A strand flanked by a helix poses a mixed chemical problem: a binder must satisfy backbone hydrogen bonds while accommodating both hydrocarbon and charged side chains. Such a site on the STAS domain-containing protein of Wolinella succinogenes was the target of a 117-residue nanobody. All structures were computed, and every effect on binding was judged from a modelled interface rather than measured.

Target sequence: MFVFIPSKTKGKKVMEIELTRRGSDVLAEISGVIKGNVDSEKFKKAIDECGEITRLEIIIKESFSITSTIIGYLNKKSAIKKVRVLLSIRDKRLYDLLDELNLLESFNVTLIQ

Starting nanobody: EVQLVESGGGLVQTGGSLRLSCTASGSLSLFKSMGWYRQVPGTQYELVAGIANDGVKIYEDSVKGRFTISRDNAKNTLYLQMNSLKPEDTGMYYCAGRFKETGKKSWGQGTQVTVSS

The predicted pose of the binder on its target:
Amino acid sequence: MFVFIPSKTKGKKVMEIELTRRGSDVLAEISGVIKGNVDSEKFKKAIDECGEITRLEIIIKESFSITSTIIGYLNKKSAIKKVRVLLSIRDKRLYDLLDELNLLESFNVTLIQ
Amino acid sequence: EVQLVESGGGLVQTGGSLRLSCTASGSLSLFKSMGWYRQVPGTQYELVAGIANDGVKIYEDSVKGRFTISRDNAKNTLYLQMNSLKPEDTGMYYCAGRFKETGKKSWGQGTQVTVSS
Repeated sequence: MFVFIPSKTKGKKVMEIELTRRGSDVLAEISGVIKGNVDSEKFKKAIDECGEITRLEIIIKESFSITSTIIGYLNKKSAIKKVRVLLSIRDKRLYDLLDELNLLESFNVTLIQ
Repeated sequence: EVQLVESGGGLVQTGGSLRLSCTASGSLSLFKSMGWYRQVPGTQYELVAGIANDGVKIYEDSVKGRFTISRDNAKNTLYLQMNSLKPEDTGMYYCAGRFKETGKKSWGQGTQVTVSS
């Protein structure tokens, strides 16, 4: 009953992505909240533009959520394209969600901070 | 056809700074992405930093934290702020943009950056 969703969503940051590349190794640092399809497509385009990737490390700095589109995209990279995916999560709620989905080992998930 | 012209290169000592500019003869909105590339003699071009139309930035690992890419759409200009320069940063720097419609790249003529010890 004490859910003040509108006031708690004030000041939420728009998702931003910054990439760092060394050869075929890519680091993607994601700030802001991952909310929906626009964010998912922005992520997919950013990674696709890198070309050949053998190792993809993703740091999710503050988002408590992730889209099924991004999860599916990462599964495809890992399982089909044989990309080594590593996912670092700061928000415990997101980490616990990934645990419940049995994705911790698939994405080599680490809780950081 | 959009022309790209770089400026701002030069000779600078280790630890110094330079700001490269790349002015386009047309709107930057025609590009889906733009970037700075450099060539060390005897090697292929290497992407130093890039920026996509949606604002996503990419950096080569060796310049991360020292170089900053930015753009000013009103001035049709792409920038590269280069701080804490090292002799390894020496090379010819090129501005390039990839067109939305064709996917083809337009390249500038290049500007020399020389970092002395």

Numbering ran sequentially along each chain, without an antibody scheme. In the starting model, the binder's Lys57 and Tyr59 in CDR2, with framework Asp61, formed backbone hydrogen bonds to the target strand at Leu19 and Arg21. The adjacent target helix carried Lys42, Lys45, Ala46 and Glu49. Each mutant was built on the best design so far, the working design, and compared with it.

The first mutant changed the binder's isoleucine 58 to tryptophan, replacing a side chain that lay against the target's Leu19 and Arg21. Predicted affinity was sharply reduced, and no reliable binding arrangement emerged. The indole was probably too large for the space beside the strand.

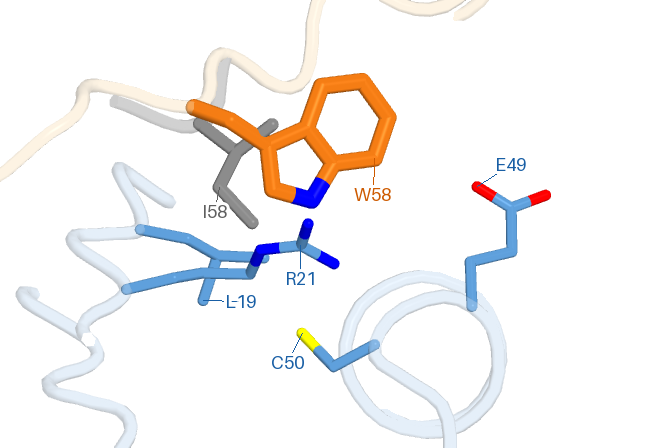
Isoleucine 58 to tryptophan near the target's Leu19 and Arg21, with the old side chain gray, the new one orange and target residues blue. Throughout, dashed lines are the polar contacts of just the one model drawn; only those that persist from model to model count as bonds in the text.

Valine 56 to aspartate altered a CDR2 residue that touched the target's Ile17, Leu19, Lys42 and Ala46. This mutant was predicted to bind far more loosely, and its placement was uncertain. Despite the nearby lysine, desolvating a carboxylate among hydrocarbon groups was likely costly.

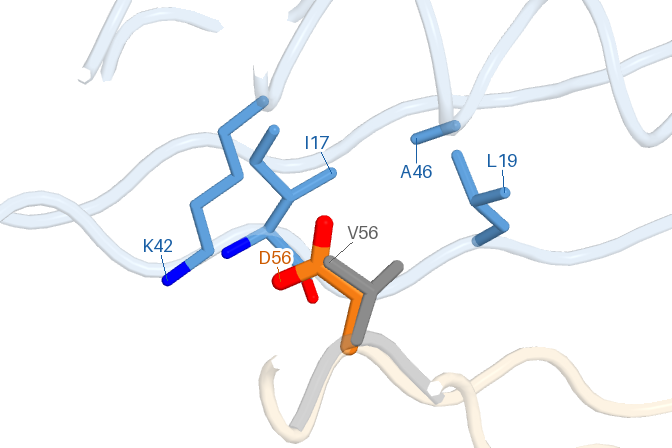
Valine 56 to aspartate, overlaid on the earlier pose near the target's Ile17, Leu19, Lys42 and Ala46.

Lysine 57 to glutamate was combined with tyrosine 59 to aspartate. Both original residues hydrogen-bonded to the target backbone, and the tyrosine also rested on the target's Glu18. Swapping in the pair left a much weaker predicted binder with no settled orientation. Repulsion from Glu18 was plausible, though neither substitution could be singled out.

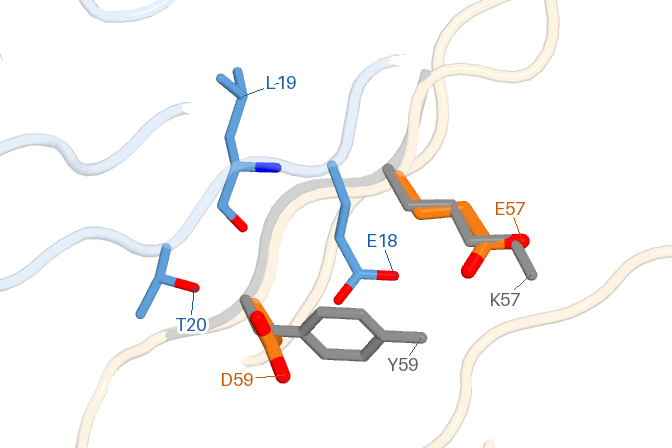
Lysine 57 to glutamate and tyrosine 59 to aspartate, overlaid on the earlier pose by the target's Glu18, Leu19 and Thr20.

Isoleucine 58 to histidine, with tyrosine 59 to methionine, replaced neighbours that together covered the target's Glu18, Leu19 and Arg21. Computed affinity turned out far lower, and the complex was poorly defined. A polar ring at 58, a flexible chain at 59, or both may have spoiled the fit along the strand.

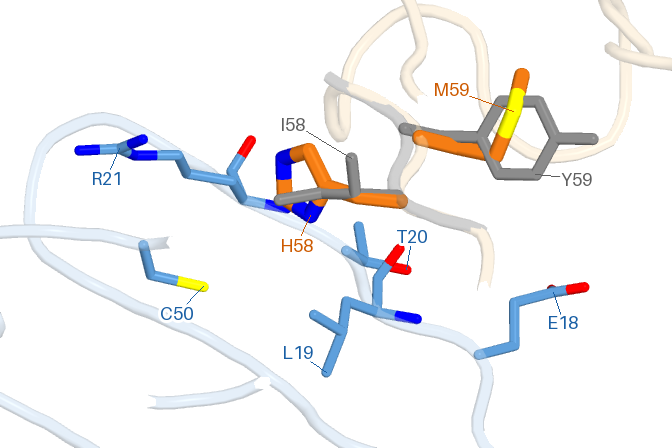
Isoleucine 58 to histidine and tyrosine 59 to methionine, overlaid on the earlier pose by target residues Glu18 to Arg21.

Alanine 52 to leucine accompanied valine 56 to threonine. The CDR2 alanine had made no lasting contact, whereas the valine sat between the target's strand and helix. Following these substitutions, the target was predicted to be bound better, and the mutant became the working design. Leu52 reached the target's Glu49, while Thr56 kept only the Ile17 contact. Leucine probably supplied new packing, and threonine preserved valine's size while adding a hydroxyl, but their contributions were not separated.

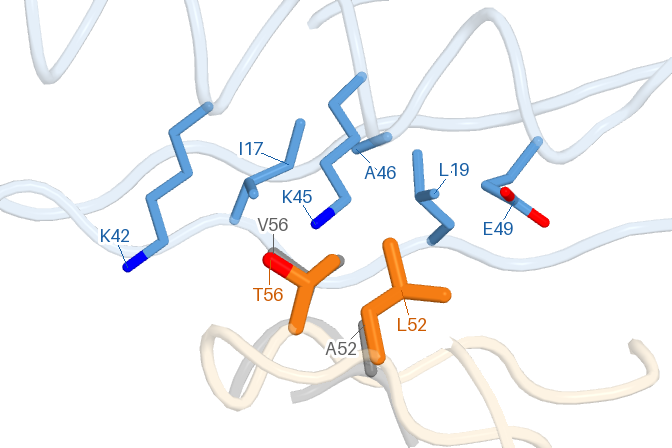
Alanine 52 to leucine and valine 56 to threonine, facing the target's Ile17, Leu19, Ala46 and Glu49.

Tyrosine 59 to lysine removed the ring over the target's Glu18, while arginine 98 to asparagine changed a CDR3 residue that grazed Glu49. With both in place, the binder underperformed the working design in the prediction. Lys59 kept the backbone bonds, touched Thr20 and formed a salt bridge with Glu18, and the binder's Glu60 paired with the target's Arg21. However, Asn98 made no persistent contact, and the binder's Lys64 lost its hydrogen bond to Thr20. The new ion pairs apparently did not repay what was given up.

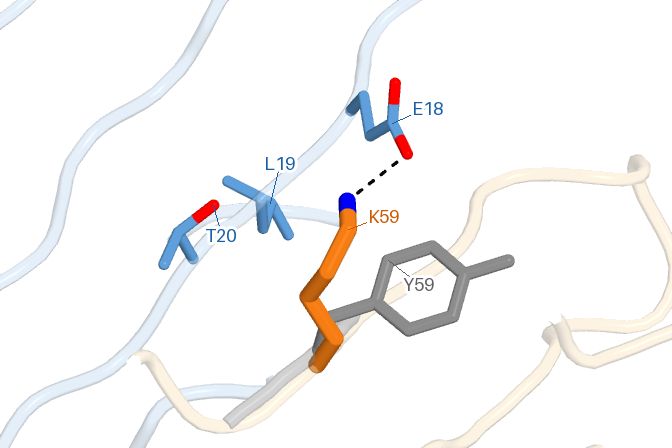
Tyrosine 59 to lysine beside the target's Glu18, Leu19 and Thr20.

Isoleucine 58 to leucine rearranged a side chain that now touched the target's Leu19, Arg21 and Glu49. Modelled affinity after this substitution was reduced. Leu58 retained only Leu19, suggesting that the position of the branch mattered even at equal volume.

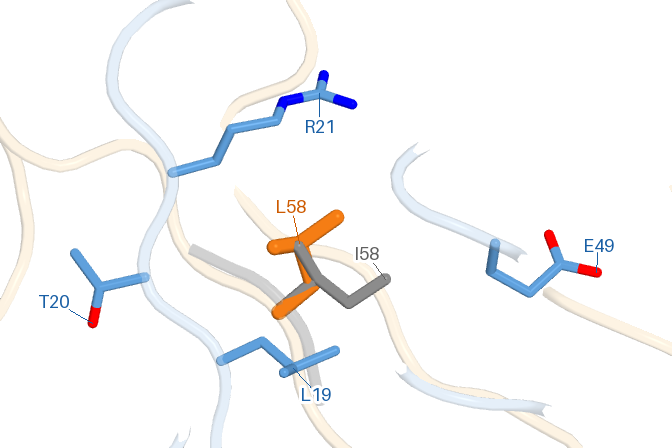
Isoleucine 58 to leucine among the target's Leu19, Thr20, Arg21 and Glu49.

Lysine 100 to alanine shortened a CDR3 residue with no regular target contact. The mutant was expected to bind about as well as the working design and was not retained. Ala100 likewise stayed clear of the target, which probably explained the indifference.

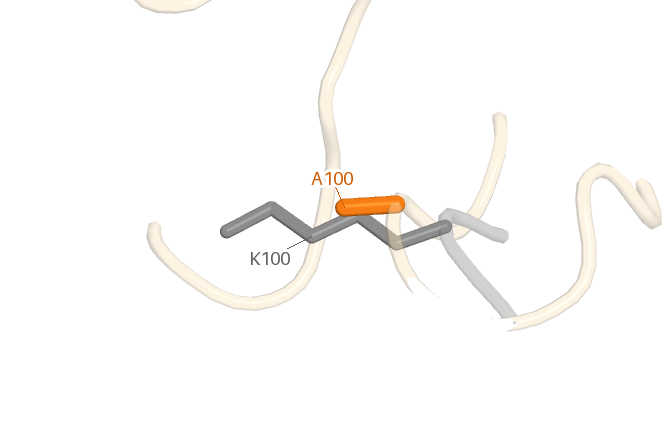
Lysine 100 to alanine, with no target residue close enough to draw.

Threonine 56 to valine, at the contact with the target's Ile17, was paired with lysine 57 to serine, at a backbone bond to Leu19. Swapping these in gave a far weaker predicted binder that could not be placed reliably. Valine had been tolerated at the start, so suspicion fell on serine, which favors strands less than lysine, although valine might also have suited the Leu52 background poorly.

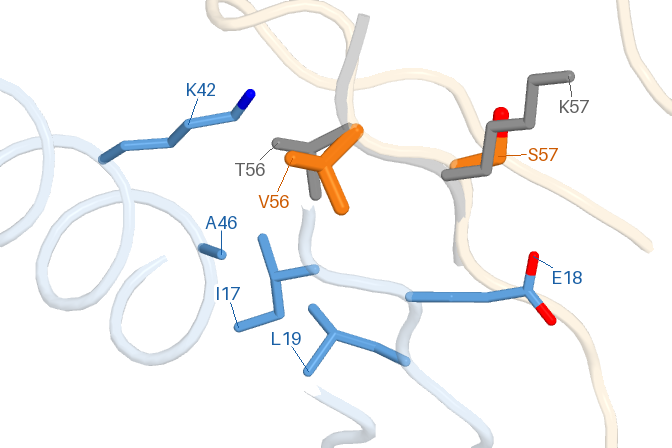
Threonine 56 to valine and lysine 57 to serine, overlaid on the earlier pose near the target's Ile17, Glu18 and Leu19.

Leucine 52 to lysine put a positive charge where the binder leaned on the target's Glu49. Predicted affinity turned out lower. Lys52 did form a salt bridge with Glu49, and new hydrogen bonds linked the binder's Asp54 to Lys42 and its Lys57 to Ile17. An exposed ion pair, competing with water, was perhaps worth less than leucine's packing.

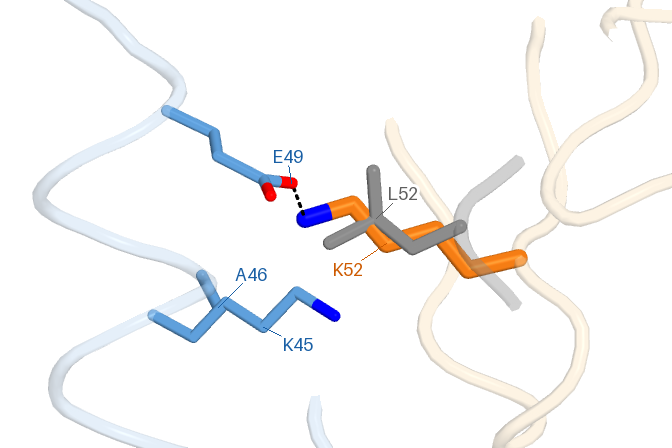
Leucine 52 to lysine near the target's Lys45, Ala46 and Glu49.

Serine 29 to leucine in CDR1 and lysine 105 to phenylalanine in CDR3 altered two residues outside the interface. Following these changes, the target was predicted to be bound less well. Neither new side chain engaged it, so the contacts left the loss unexplained.

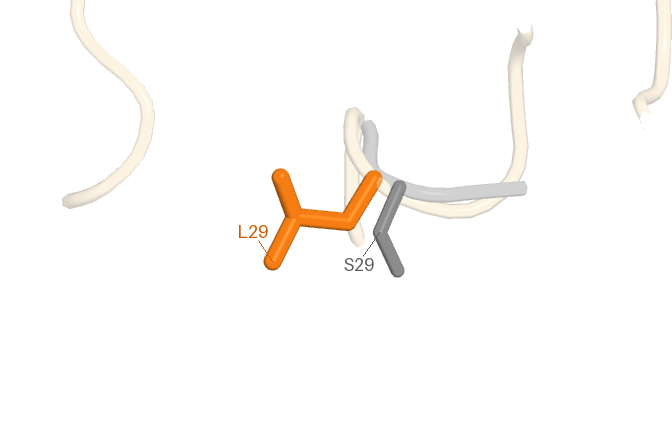
Serine 29 to leucine, with no target residue within drawing range.

Threonine 56 to isoleucine enlarged the residue resting on the target's Ile17. With isoleucine in place, the binder fell far short of the working design in the calculation, and no dependable complex was found. The gap between strand and helix probably had little room beyond a threonine or valine.

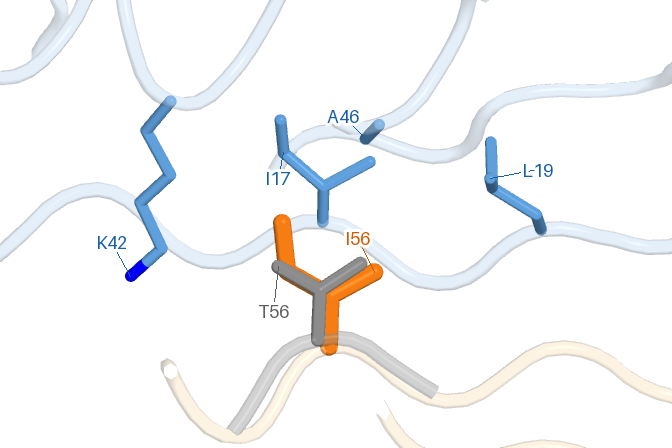
Threonine 56 to isoleucine, overlaid on the earlier pose near the target's Ile17, Leu19, Lys42 and Ala46.

Isoleucine 58 to valine, with tyrosine 59 to leucine, trimmed the side chains contacting the target's Glu18, Leu19, Arg21 and Glu49. Predicted affinity was greatly reduced, and the binding geometry became uncertain. Both replacements were hydrophobic, so lost reach or shape at either position seemed the likelier cause.

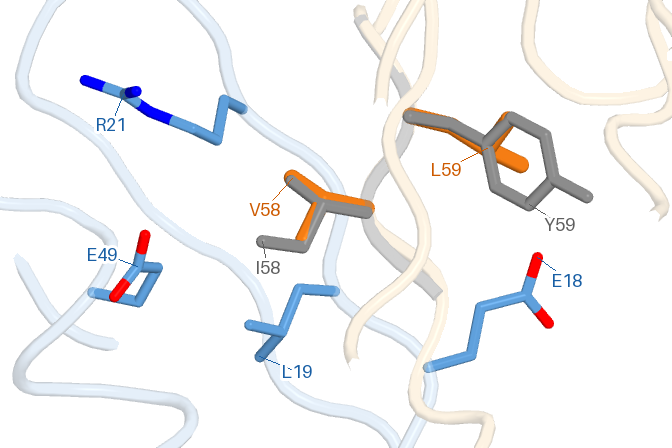
Isoleucine 58 to valine and tyrosine 59 to leucine, overlaid on the earlier pose by the target's Glu18, Leu19, Arg21 and Glu49.

Serine 33 to leucine changed a CDR1 residue that only brushed the target's Glu49. This mutant was predicted to bind more tightly and became the working design. Leu33 packed against Glu49, and the binder's Leu52 gained contact with Ala46. The longer side chain presumably covered the glutamate's methylene groups, which offer nonpolar surface despite the terminal charge.

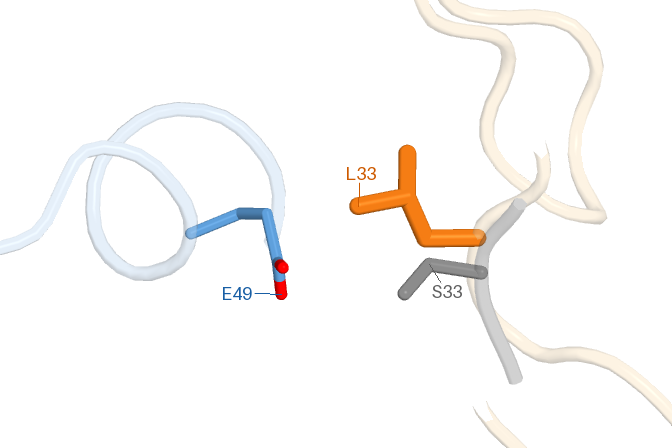
Serine 33 to leucine beside the target's Glu49.

Aspartate 54 to asparagine neutralized a CDR2 residue lying against the target's Lys42, while tyrosine 59 to phenylalanine removed the hydroxyl from the ring over Glu18. Swapping in both left a weaker predicted binder. The packing and backbone bonds survived and so did not explain the decline. Weaker attraction to the helix lysines or the missing hydroxyl could have been responsible.

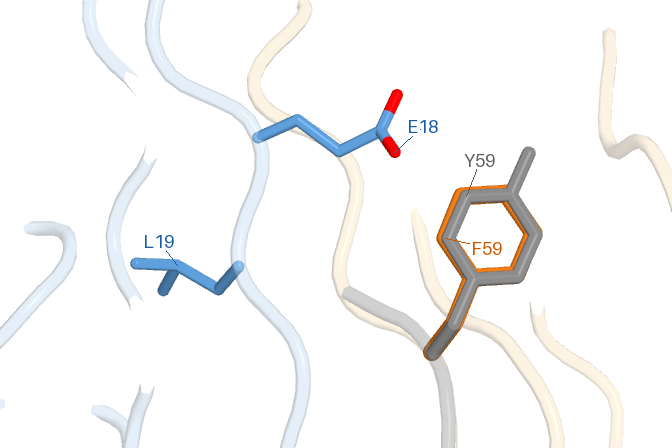
Tyrosine 59 to phenylalanine beside the target's Glu18 and Leu19.

Lysine 32 to glutamate reversed the charge of a CDR1 residue in marginal contact with the target's Glu49. Computed affinity turned out higher, and the substitution was kept. Glu32 packed against the target's Lys45 and formed a salt bridge with it, although Leu52 lost its Ala46 contact. The reversal probably replaced repulsion from Lys45 with attraction.

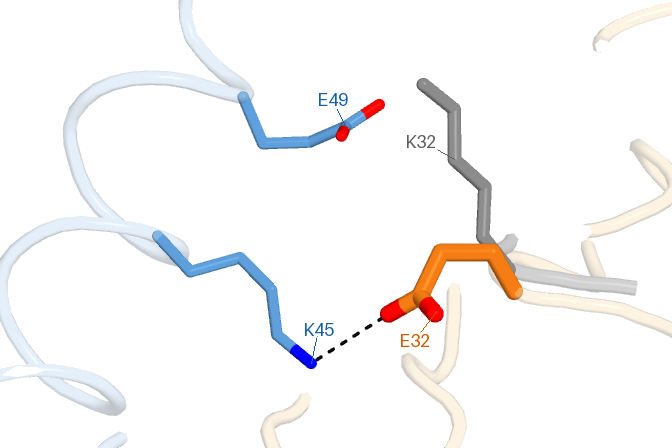
Lysine 32 to glutamate near the target's Lys45 and Glu49.

This mutant was the best design overall. It carried Glu32, Leu33, Leu52 and Thr56, and its confidently modelled interface was predicted to bind far better than the starting one.

Final nanobody: EVQLVESGGGLVQTGGSLRLSCTASGSLSLFELMGWYRQVPGTQYELVAGILNDGTKIYEDSVKGRFTISRDNAKNTLYLQMNSLKPEDTGMYYCAGRFKETGKKSWGQGTQVTVSS

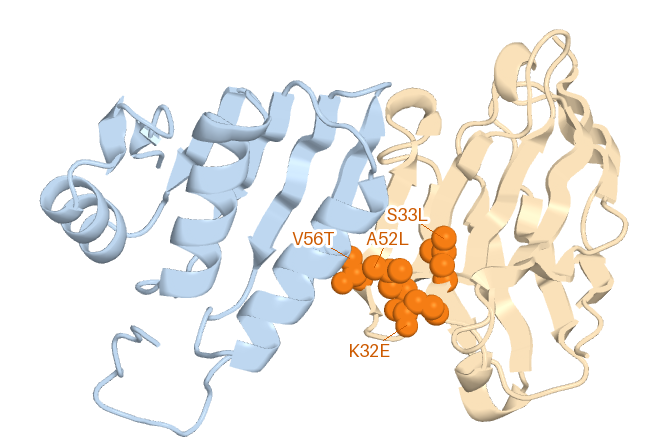
The final complex, with the target pale blue, the binder pale orange and the substituted side chains as orange spheres.

The predictions favored a binder that preserved backbone pairing through Lys57, Tyr59 and Asp61, with salt bridges from Asp61 to the target's Arg22 and from Lys64 to its Glu29. Position 58 did best with isoleucine, spanning the target's Leu19, Arg21 and Glu49, and position 56 with a small, neutral, branched residue against Ile17 and Leu19. Every mutant lacking Lys57 or Tyr59 fared worse, though always with a second substitution present.

Along the helix, the models preferred leucines at binder positions 33 and 52 near the target's Glu49, although only Leu52 remained a clear contact in the final complex. Charges complemented this packing, with the binder's Glu32 and Asp54 paired to Lys45 and its Arg98 to Glu49. The predictions argued against extra bulk or negative charge at 56, reshaping 58, trading leucine for a salt bridge at 52, and adding hydrophobic residues where they could not reach the target.